Fitting a nanobody to an enoyl-CoA hydratase

How do you bind a surface where lysines and arginines crowd around greasy side chains? Their charged tips need water or a polar partner, while their stems and hydrophobic neighbors favor burial. That is the problem at this site on an enoyl-CoA hydratase from unclassified Betaproteobacteria. Every structure and binding outcome here is a prediction from a modeled interface, not a measurement.

The target: MSLIVEKRGAVGWIVLNQPQKRNAINDAMWRGIPEAMARFDADREVRCVAFRGAGTEAFASGADISEFAKIRAERAAVAHYDDLLDRVLHSIQGSPKPSVAMIYGFCMGGGLEIALACDLRYCGRSGQFGIPAAKLGLAYSIEGHKRLLETVGHARAREIMFLGRRYPAEEALAMGLVHKVLADENLQGFVEDVIKTLVENAPLSIANSKTQIEEYVKACGAADQARMQAAIERCAKSADYEEGRRAFMEKRKPRFTGS

The starting nanobody: QVQLQESGGGLVQAGGSLRLSCAASGTIVSDNDMGWYRQAPGKERELVASILTDGTTRYADSVKGRFTISRDNAKNTVYLQMNSLKPEDTAVYYCAVDLPDLWFLADGYRYWGQGTQVTVSS

Predicted structure:
Amino acid sequence: MSLIVEKRGAVGWIVLNQPQKRNAINDAMWRGIPEAMARFDADREVRCVAFRGAGTEAFASGADISEFAKIRAERAAVAHYDDLLDRVLHSIQGSPKPSVAMIYGFCMGGGLEIALACDLRYCGRSGQFGIPAAKLGLAYSIEGHKRLLETVGHARAREIMFLGRRYPAEEALAMGLVHKVLADENLQGFVEDVIKTLVENAPLSIANSKTQIEEYVKACGAADQARMQAAIERCAKSADYEEGRRAFMEKRKPRFTGS
Amino acid sequence: QVQLQESGGGLVQAGGSLRLSCAASGTIVSDNDMGWYRQAPGKERELVASILTDGTTRYADSVKGRFTISRDNAKNTVYLQMNSLKPEDTAVYYCAVDLPDLWFLADGYRYWGQGTQVTVSS
Repeated sequence: MSLIVEKRGAVGWIVLNQPQKRNAINDAMWRGIPEAMARFDADREVRCVAFRGAGTEAFASGADISEFAKIRAERAAVAHYDDLLDRVLHSIQGSPKPSVAMIYGFCMGGGLEIALACDLRYCGRSGQFGIPAAKLGLAYSIEGHKRLLETVGHARAREIMFLGRRYPAEEALAMGLVHKVLADENLQGFVEDVIKTLVENAPLSIANSKTQIEEYVKACGAADQARMQAAIERCAKSADYEEGRRAFMEKRKPRFTGS
Repeated sequence: QVQLQESGGGLVQAGGSLRLSCAASGTIVSDNDMGWYRQAPGKERELVASILTDGTTRYADSVKGRFTISRDNAKNTVYLQMNSLKPEDTAVYYCAVDLPDLWFLADGYRYWGQGTQVTVSS
């Protein structure tokens, strides 16, 4: 299977699985990610979604150009690709659950966009990042530009998009593409610790923060005040909010259920 | 025109060592990502080791600690030092180069050498 979707306790894992092609993302993978996110979103036992590539050569090298050429017989191949990408990005960004990208090696183009859609990104020293649209003559998607801008600011986004350069892990950290760089042998253990913390924290509090952050990073005039207020109310009226207050007063660890 | 020429393969007993060389012409090894791949009979070609333009090296788990990739920029050559060889290392070994502007495309812009046979007898 080119996309592996596995529930591992409270964590939903999504693995980009074309290691012989540096995990290039084919049509089945693009379509499968929103389906996987919907399943994990509906599963009350899943508290966090995690993404990785198979092996350690790449997270994802980008779209599978050989498969892209096969579907080009349709006149709107570029619009089709952008639609698939937009649905993936929206499924990750719109999920009430936190998402983590664990990145070894190449994280390029559409692969980098998946990672940017995740809430958190950690990479090994092997990490290599970039968006080569300008080198390919591609008009990169509206949502792709927006997410990049939101993450690194307009100055870095211009360099990344205009030059199509590849950035090693330490440069990616300096520009804000990733949260932390670790030695490759330490990355998995670190990400597992992050996931453990996410799983233990209050799900509705995390969902509230994610919703508010997403709304504020939208372009001016696009923020949906009613949606942000609803997220606040869901968190404030939750049993978890009461549990958190009670656990604090009782000097014990709270037990959050997501309700 | 990019050309890669592998050498140094052959027959070796288990536990032995070989050093593979990949001489490049039409491109500069220090300007590109370079790699060694292998293909055993009935199996898909797999990455063995790579060295990126920034000097980052990577190894397949099955060879880590036994194989070392390096390059000599003055000779425009990439090497694979293979130590503690095992019968399962038997394969045709290929040198590959990814062009710096196009390496990220799945499989359409990588150049391969002709391959060199490595046979490890028990």

Numbering runs sequentially along each chain, and substitutions are always in the binder. Each variant is compared with the reference, the best design so far.

Variant 1. We begin with R58N in CDR2, where the arginine hydrogen-bonds to the backbone of target T56 and E57. The substitution makes the binder a better predicted partner, and it becomes the reference. Asparagine bonds to both backbone and side chain of target T56, while binder Y37 gains a hydrogen bond to target E57. A shorter residue may let this edge settle closer.

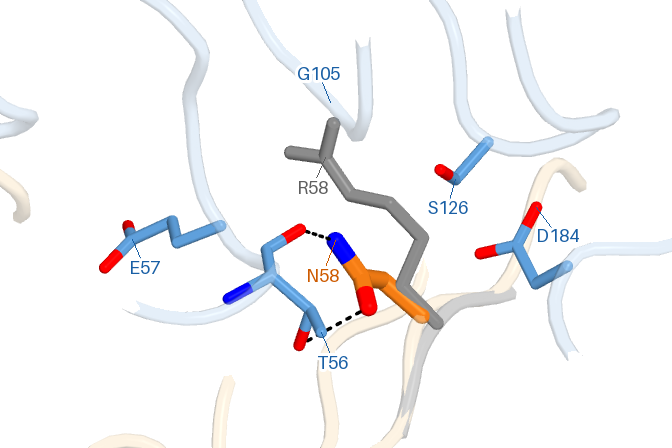
R58N near target T56, E57 and S126, with the old binder laid onto the new pose; old side chains are gray, new ones orange and target residues blue. Dashes in these pictures mark polar contacts in a single prediction; the description keeps to bonds found in a majority of the models.

Variant 2. D101Y replaces a CDR3 aspartate that forms a salt bridge with target K253. The predicted outcome is a large loss. No reliable pose emerges, so we can only suspect that this design depends on the charge pair.

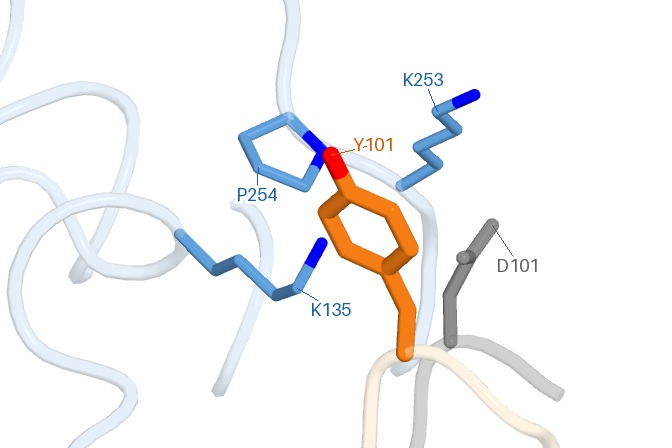
D101Y with target K135, K253 and P254.

Variant 3. N58M gives up the asparagine's bonds to target T56, and L102Y replaces a CDR3 leucine resting on target K251. With both in place, predicted binding improves, and both carry forward. Methionine lies against target E57, G105 and F106, while tyrosine hydrogen-bonds to the backbone of target R252. Either could supply the gain.

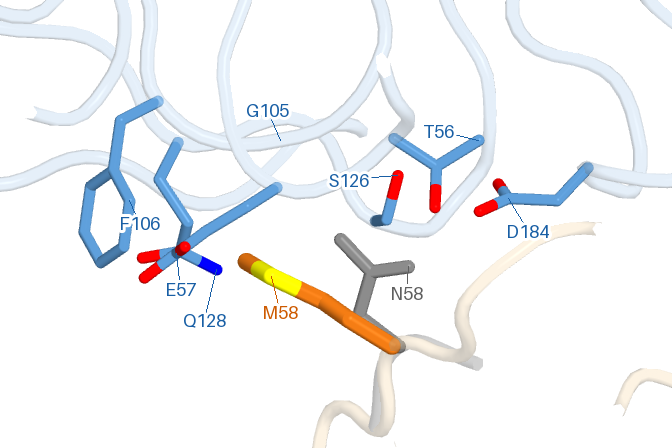
N58M with target E57, G105 and F106.

Variant 4. D54S alters a CDR2 hydrogen bond partner of target Q128, and A106L enlarges a CDR3 residue touching target K21. Together they strongly disfavor binding in the model. Serine finds no lasting contact, leucine meets target R22, and binder L52 and M58 both leave target F106. Loosened CDR2 packing is a likely cost, though either substitution could cause it.

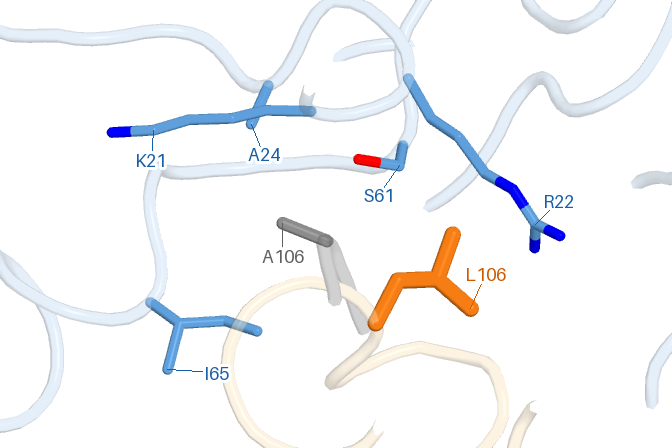
A106L with target K21 and R22.

Variant 5. Now we combine T57R, D101Y and Y109R. Binder T57 grazes target S126, D101 now only brushes target K135 and K253, and Y109 leans on target K251. The trio renders the binder less potent, by prediction. Binder R57 has no steady partner, while Y101 bonds to the backbone of target K135. Binder R109 sits near target K251, so repulsion may contribute.

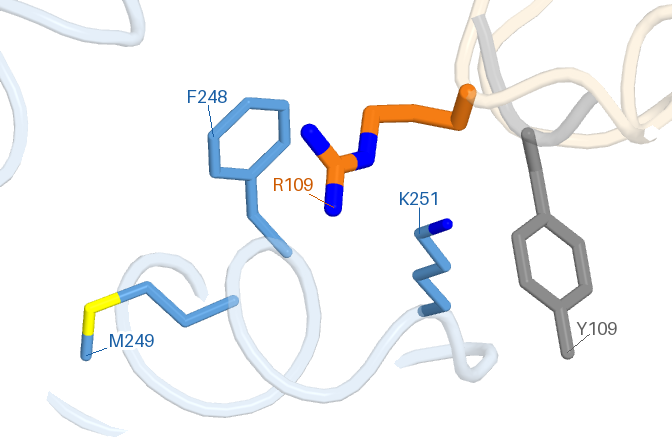
Y109R with target F248 and K251.

Variant 6. D54Q changes only the residue that hydrogen-bonds to target Q128. It makes the modeled binding worse. Glutamine keeps that bond, so the contacts offer no explanation; aspartate's shortness or charge may matter.

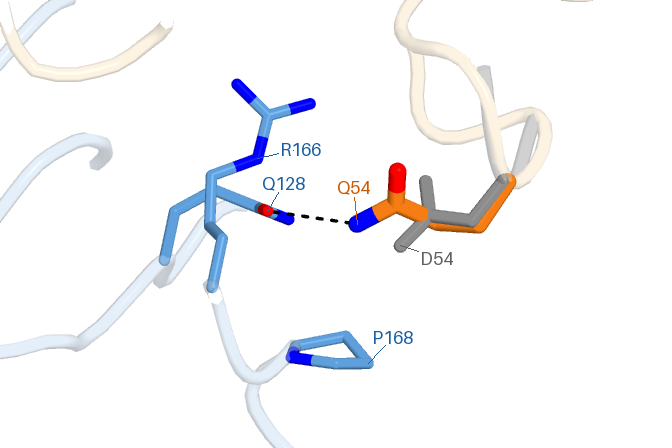
D54Q with target Q128, R166 and P168.

Variant 7. D98E lengthens the CDR3 acid paired with target R22. For target engagement, the computed result is a loss. The salt bridge survives, but binder M58 leaves target E57, hinting that the extra carbon shifts the wider fit.

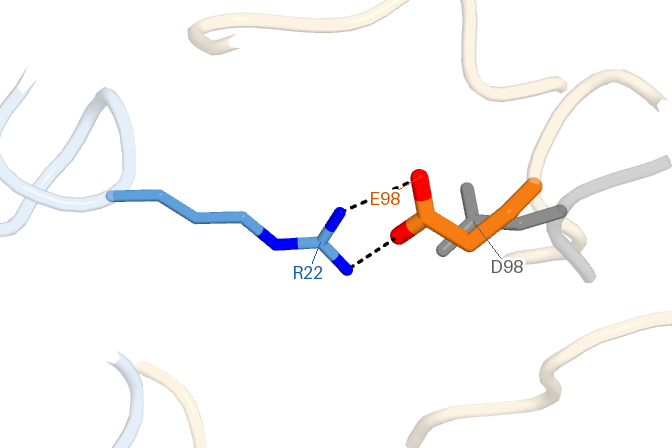
D98E with target R22.

Variant 8. L52I reshapes a CDR2 leucine lying against target F106 and Q128, while Y109F removes the hydroxyl from a ring on target K251. With this pair, the binder is expected to bind far worse. Phenylalanine keeps its contact and adds target R252, but isoleucine loses target F106, and binder D54 loses its bond to target Q128. Branching near the backbone may suit position 52 poorly, although it is not tested alone.

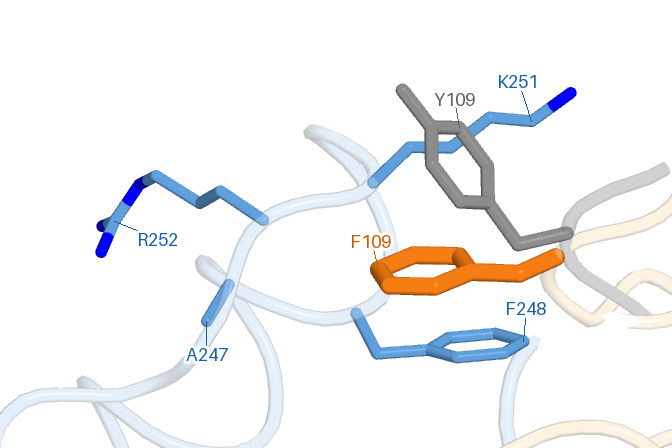
Y109F with target K251 and R252.

Variant 9. M58F and Y59W enlarge CDR2 neighbors: the methionine covers target E57, G105 and F106, and the tyrosine's backbone bonds to target T56. The pair is predicted to disfavor binding. Phenylalanine keeps the same partners, but tryptophan makes no stable contact, and binder Y37 loses its bond to target E57. Added bulk may displace this edge.

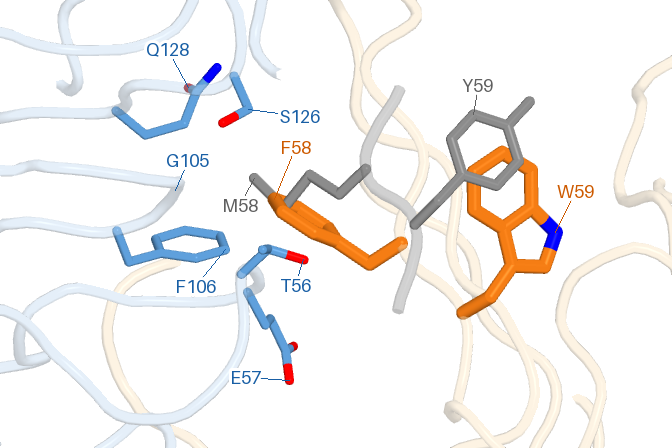
M58F and Y59W with target T56, E57, G105 and F106.

Variant 10. D98A, L99D and D101Y rework CDR3. Binder D98 pairs with target R22, L99 has no steady partner, and D101 skims target K135 and K253. These render the binder more potent in the model, and all three enter the reference. Neither A98 nor D99 holds the target. Binder Y101 bonds to the backbone of target K135 and lies against K135, K253 and P254, while binder Y102 gains target L136 and F248. Binder R110 also escapes the like charge of target R22. Since D101Y appeared in two losing variants, its value probably depends on the surrounding loop.

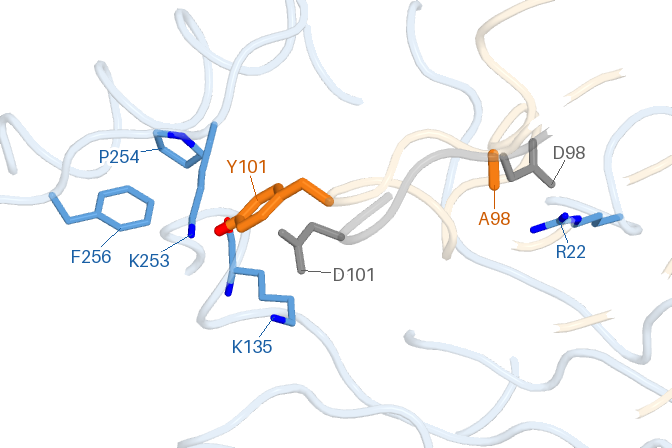
D101Y and D98A with target R22, K135, K253 and P254.

Variant 11. D33Q neutralizes the CDR1 aspartate salt-bridged to target R166. It makes predicted binding far worse. Glutamine only brushes target R22 and F106. Binder T53 picks up a hydrogen bond to target R166, apparently a poor substitute for the charge pair.

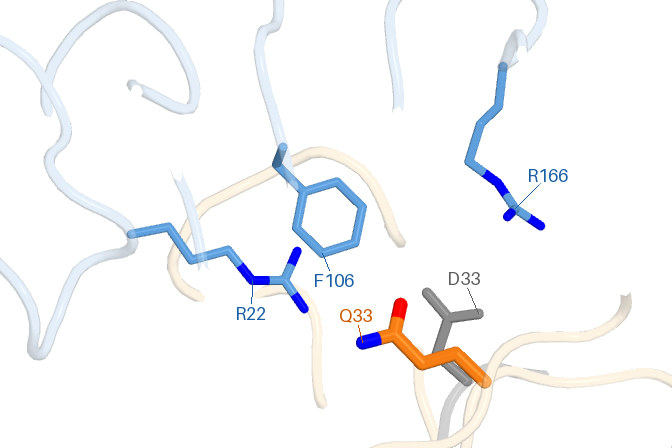
D33Q with target R22, F106 and R166.

Variant 12. Next come Y102N, A106L and R110L, all in CDR3. The tyrosine covers target L136 and F248 and bonds to the backbone of F248 and R252; the alanine touches target K21, and the arginine target K251. The modeled outcome is a large loss. Asparagine scarcely reaches target R252, binder L106 moves to target D64, and binder L110 stays on target K251. Losing the ring probably hurts, though the leucines may too.

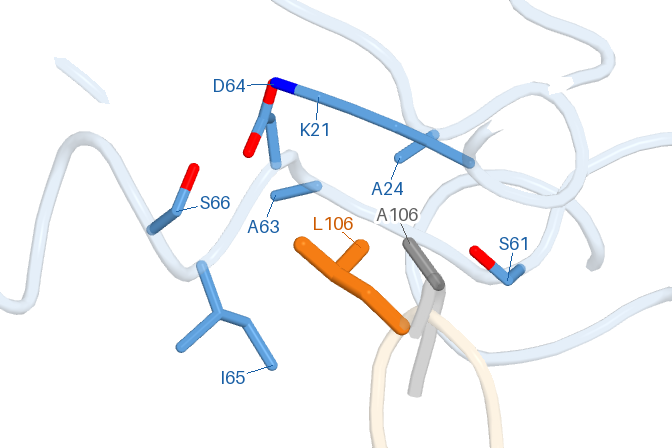
A106L with target K21, D64 and I65.

Variant 13. Y102S alone removes that ring from target L136 and F248. With serine in place, predicted binding is weaker. Serine still touches target F248 but loses the backbone bonds, and binder Y101 comes away from target K135. The tyrosine seems to brace its neighbor as well as grip the target.

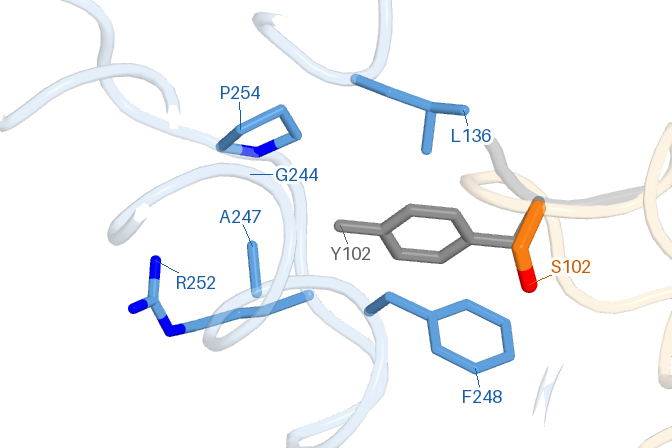
Y102S with target L136, F248 and R252.

Variant 14. L52S, Y102H and R110F alter the residues lying, respectively, on target F106 and Q128, on L136 and F248, and on K251. The combination strongly disfavors binding in the prediction. No trustworthy pose is found, so we cannot apportion blame, though weakening two hydrophobic patches together could explain it.

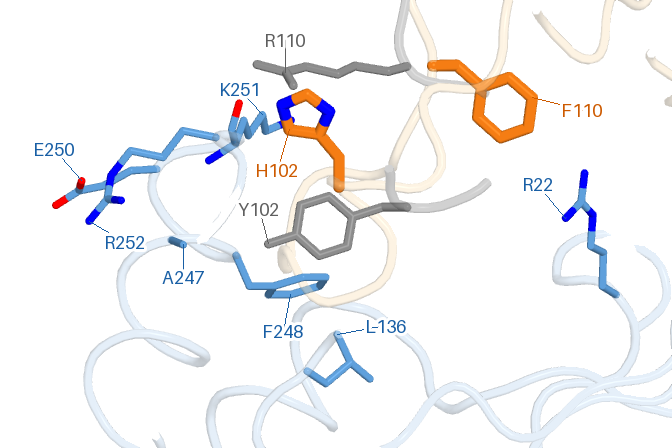
Y102H and R110F near target L136, F248 and K251, with the variant laid onto the earlier design's pose.

Variant 15. We now take T56F, Y102F and R110K. Binder T56 in CDR2 touches target S126, Y102 bonds to the backbone of target F248 and R252, and R110 rests on target K251. The set lowers the expected potency. Binder F56 adds target R125, and K110 bonds to the backbone of target K251. Binder F102 keeps its packing without the hydrogen bonds, while M58 loses target E57 and F106. Either the missing hydroxyl or the CDR2 disturbance could be responsible.

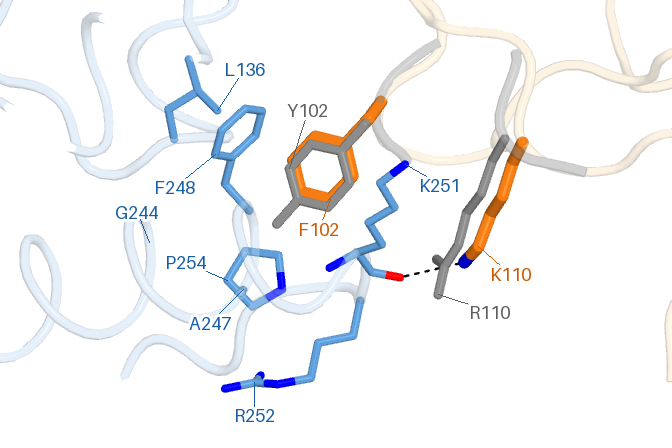
Y102F and R110K with target L136, F248, K251 and R252.

Variant 16. Y102S again removes the ring on target L136 and F248, now with F104D, which replaces a CDR3 phenylalanine against target P132, K135 and L136. They make computed binding far worse. Serine has no lasting contact, aspartate merely grazes target S61, and binder W103 loses its backbone bond to target R22. The loss exceeds that of Y102S alone, suggesting that this hydrophobic patch tolerates an acid poorly.

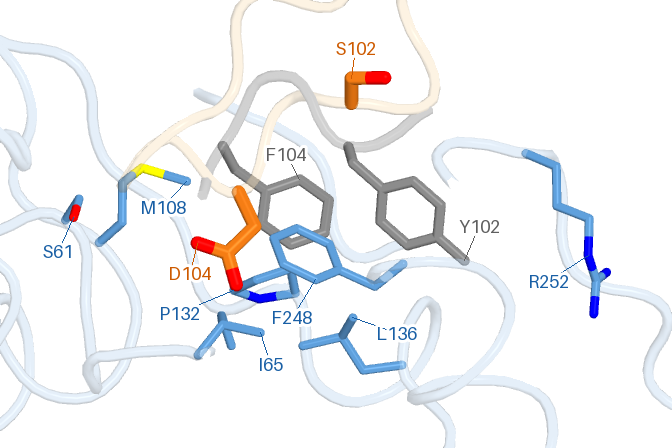
F104D and Y102S with target P132, L136, F248 and S61.

The best design is variant 10, carrying R58M, D98A, L99D, D101Y and L102Y. Its modeled interface is confident, and its predicted binding is far better than the start's.

Its sequence: QVQLQESGGGLVQAGGSLRLSCAASGTIVSDNDMGWYRQAPGKERELVASILTDGTTMYADSVKGRFTISRDNAKNTVYLQMNSLKPEDTAVYYCAVADPYYWFLADGYRYWGQGTQVTVSS

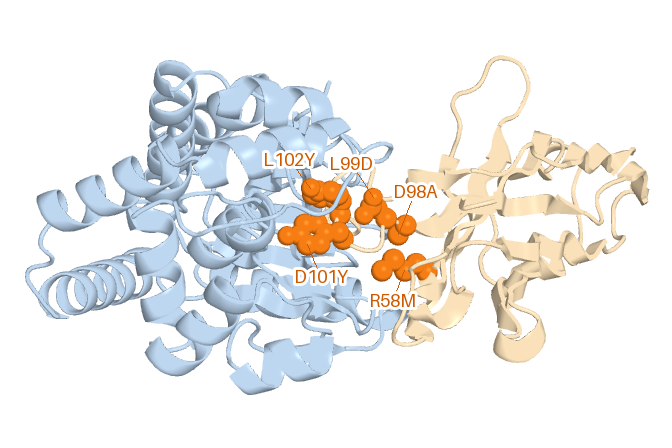
The final complex, target pale blue and binder pale orange, with side chains that differ from the start as orange spheres.

So what does this target want? The predictions favor an acid at binder 33 facing target R166, and aspartate at 54 beside target Q128. They favor leucine at 52 and methionine at 58 around target F106, though both were judged alongside other substitutions. In CDR3 they favor aromatics: Y102 over target L136 and F248, F104 against target P132 and L136, and, given the reworked loop, Y101 along target K135 and K253. Binder W103, never varied, lies against target F106, M108 and R166.

They disfavor neutralizing binder 33, lengthening 54 or 98, shrinking 102 and making 104 acidic. Leucine at 106 and extra bulk in CDR2 are suspect, but only from combined changes. On this basic surface, the models reward a well-placed acid and rings that pack while hydrogen-bonding to the backbone, without needing every available salt bridge.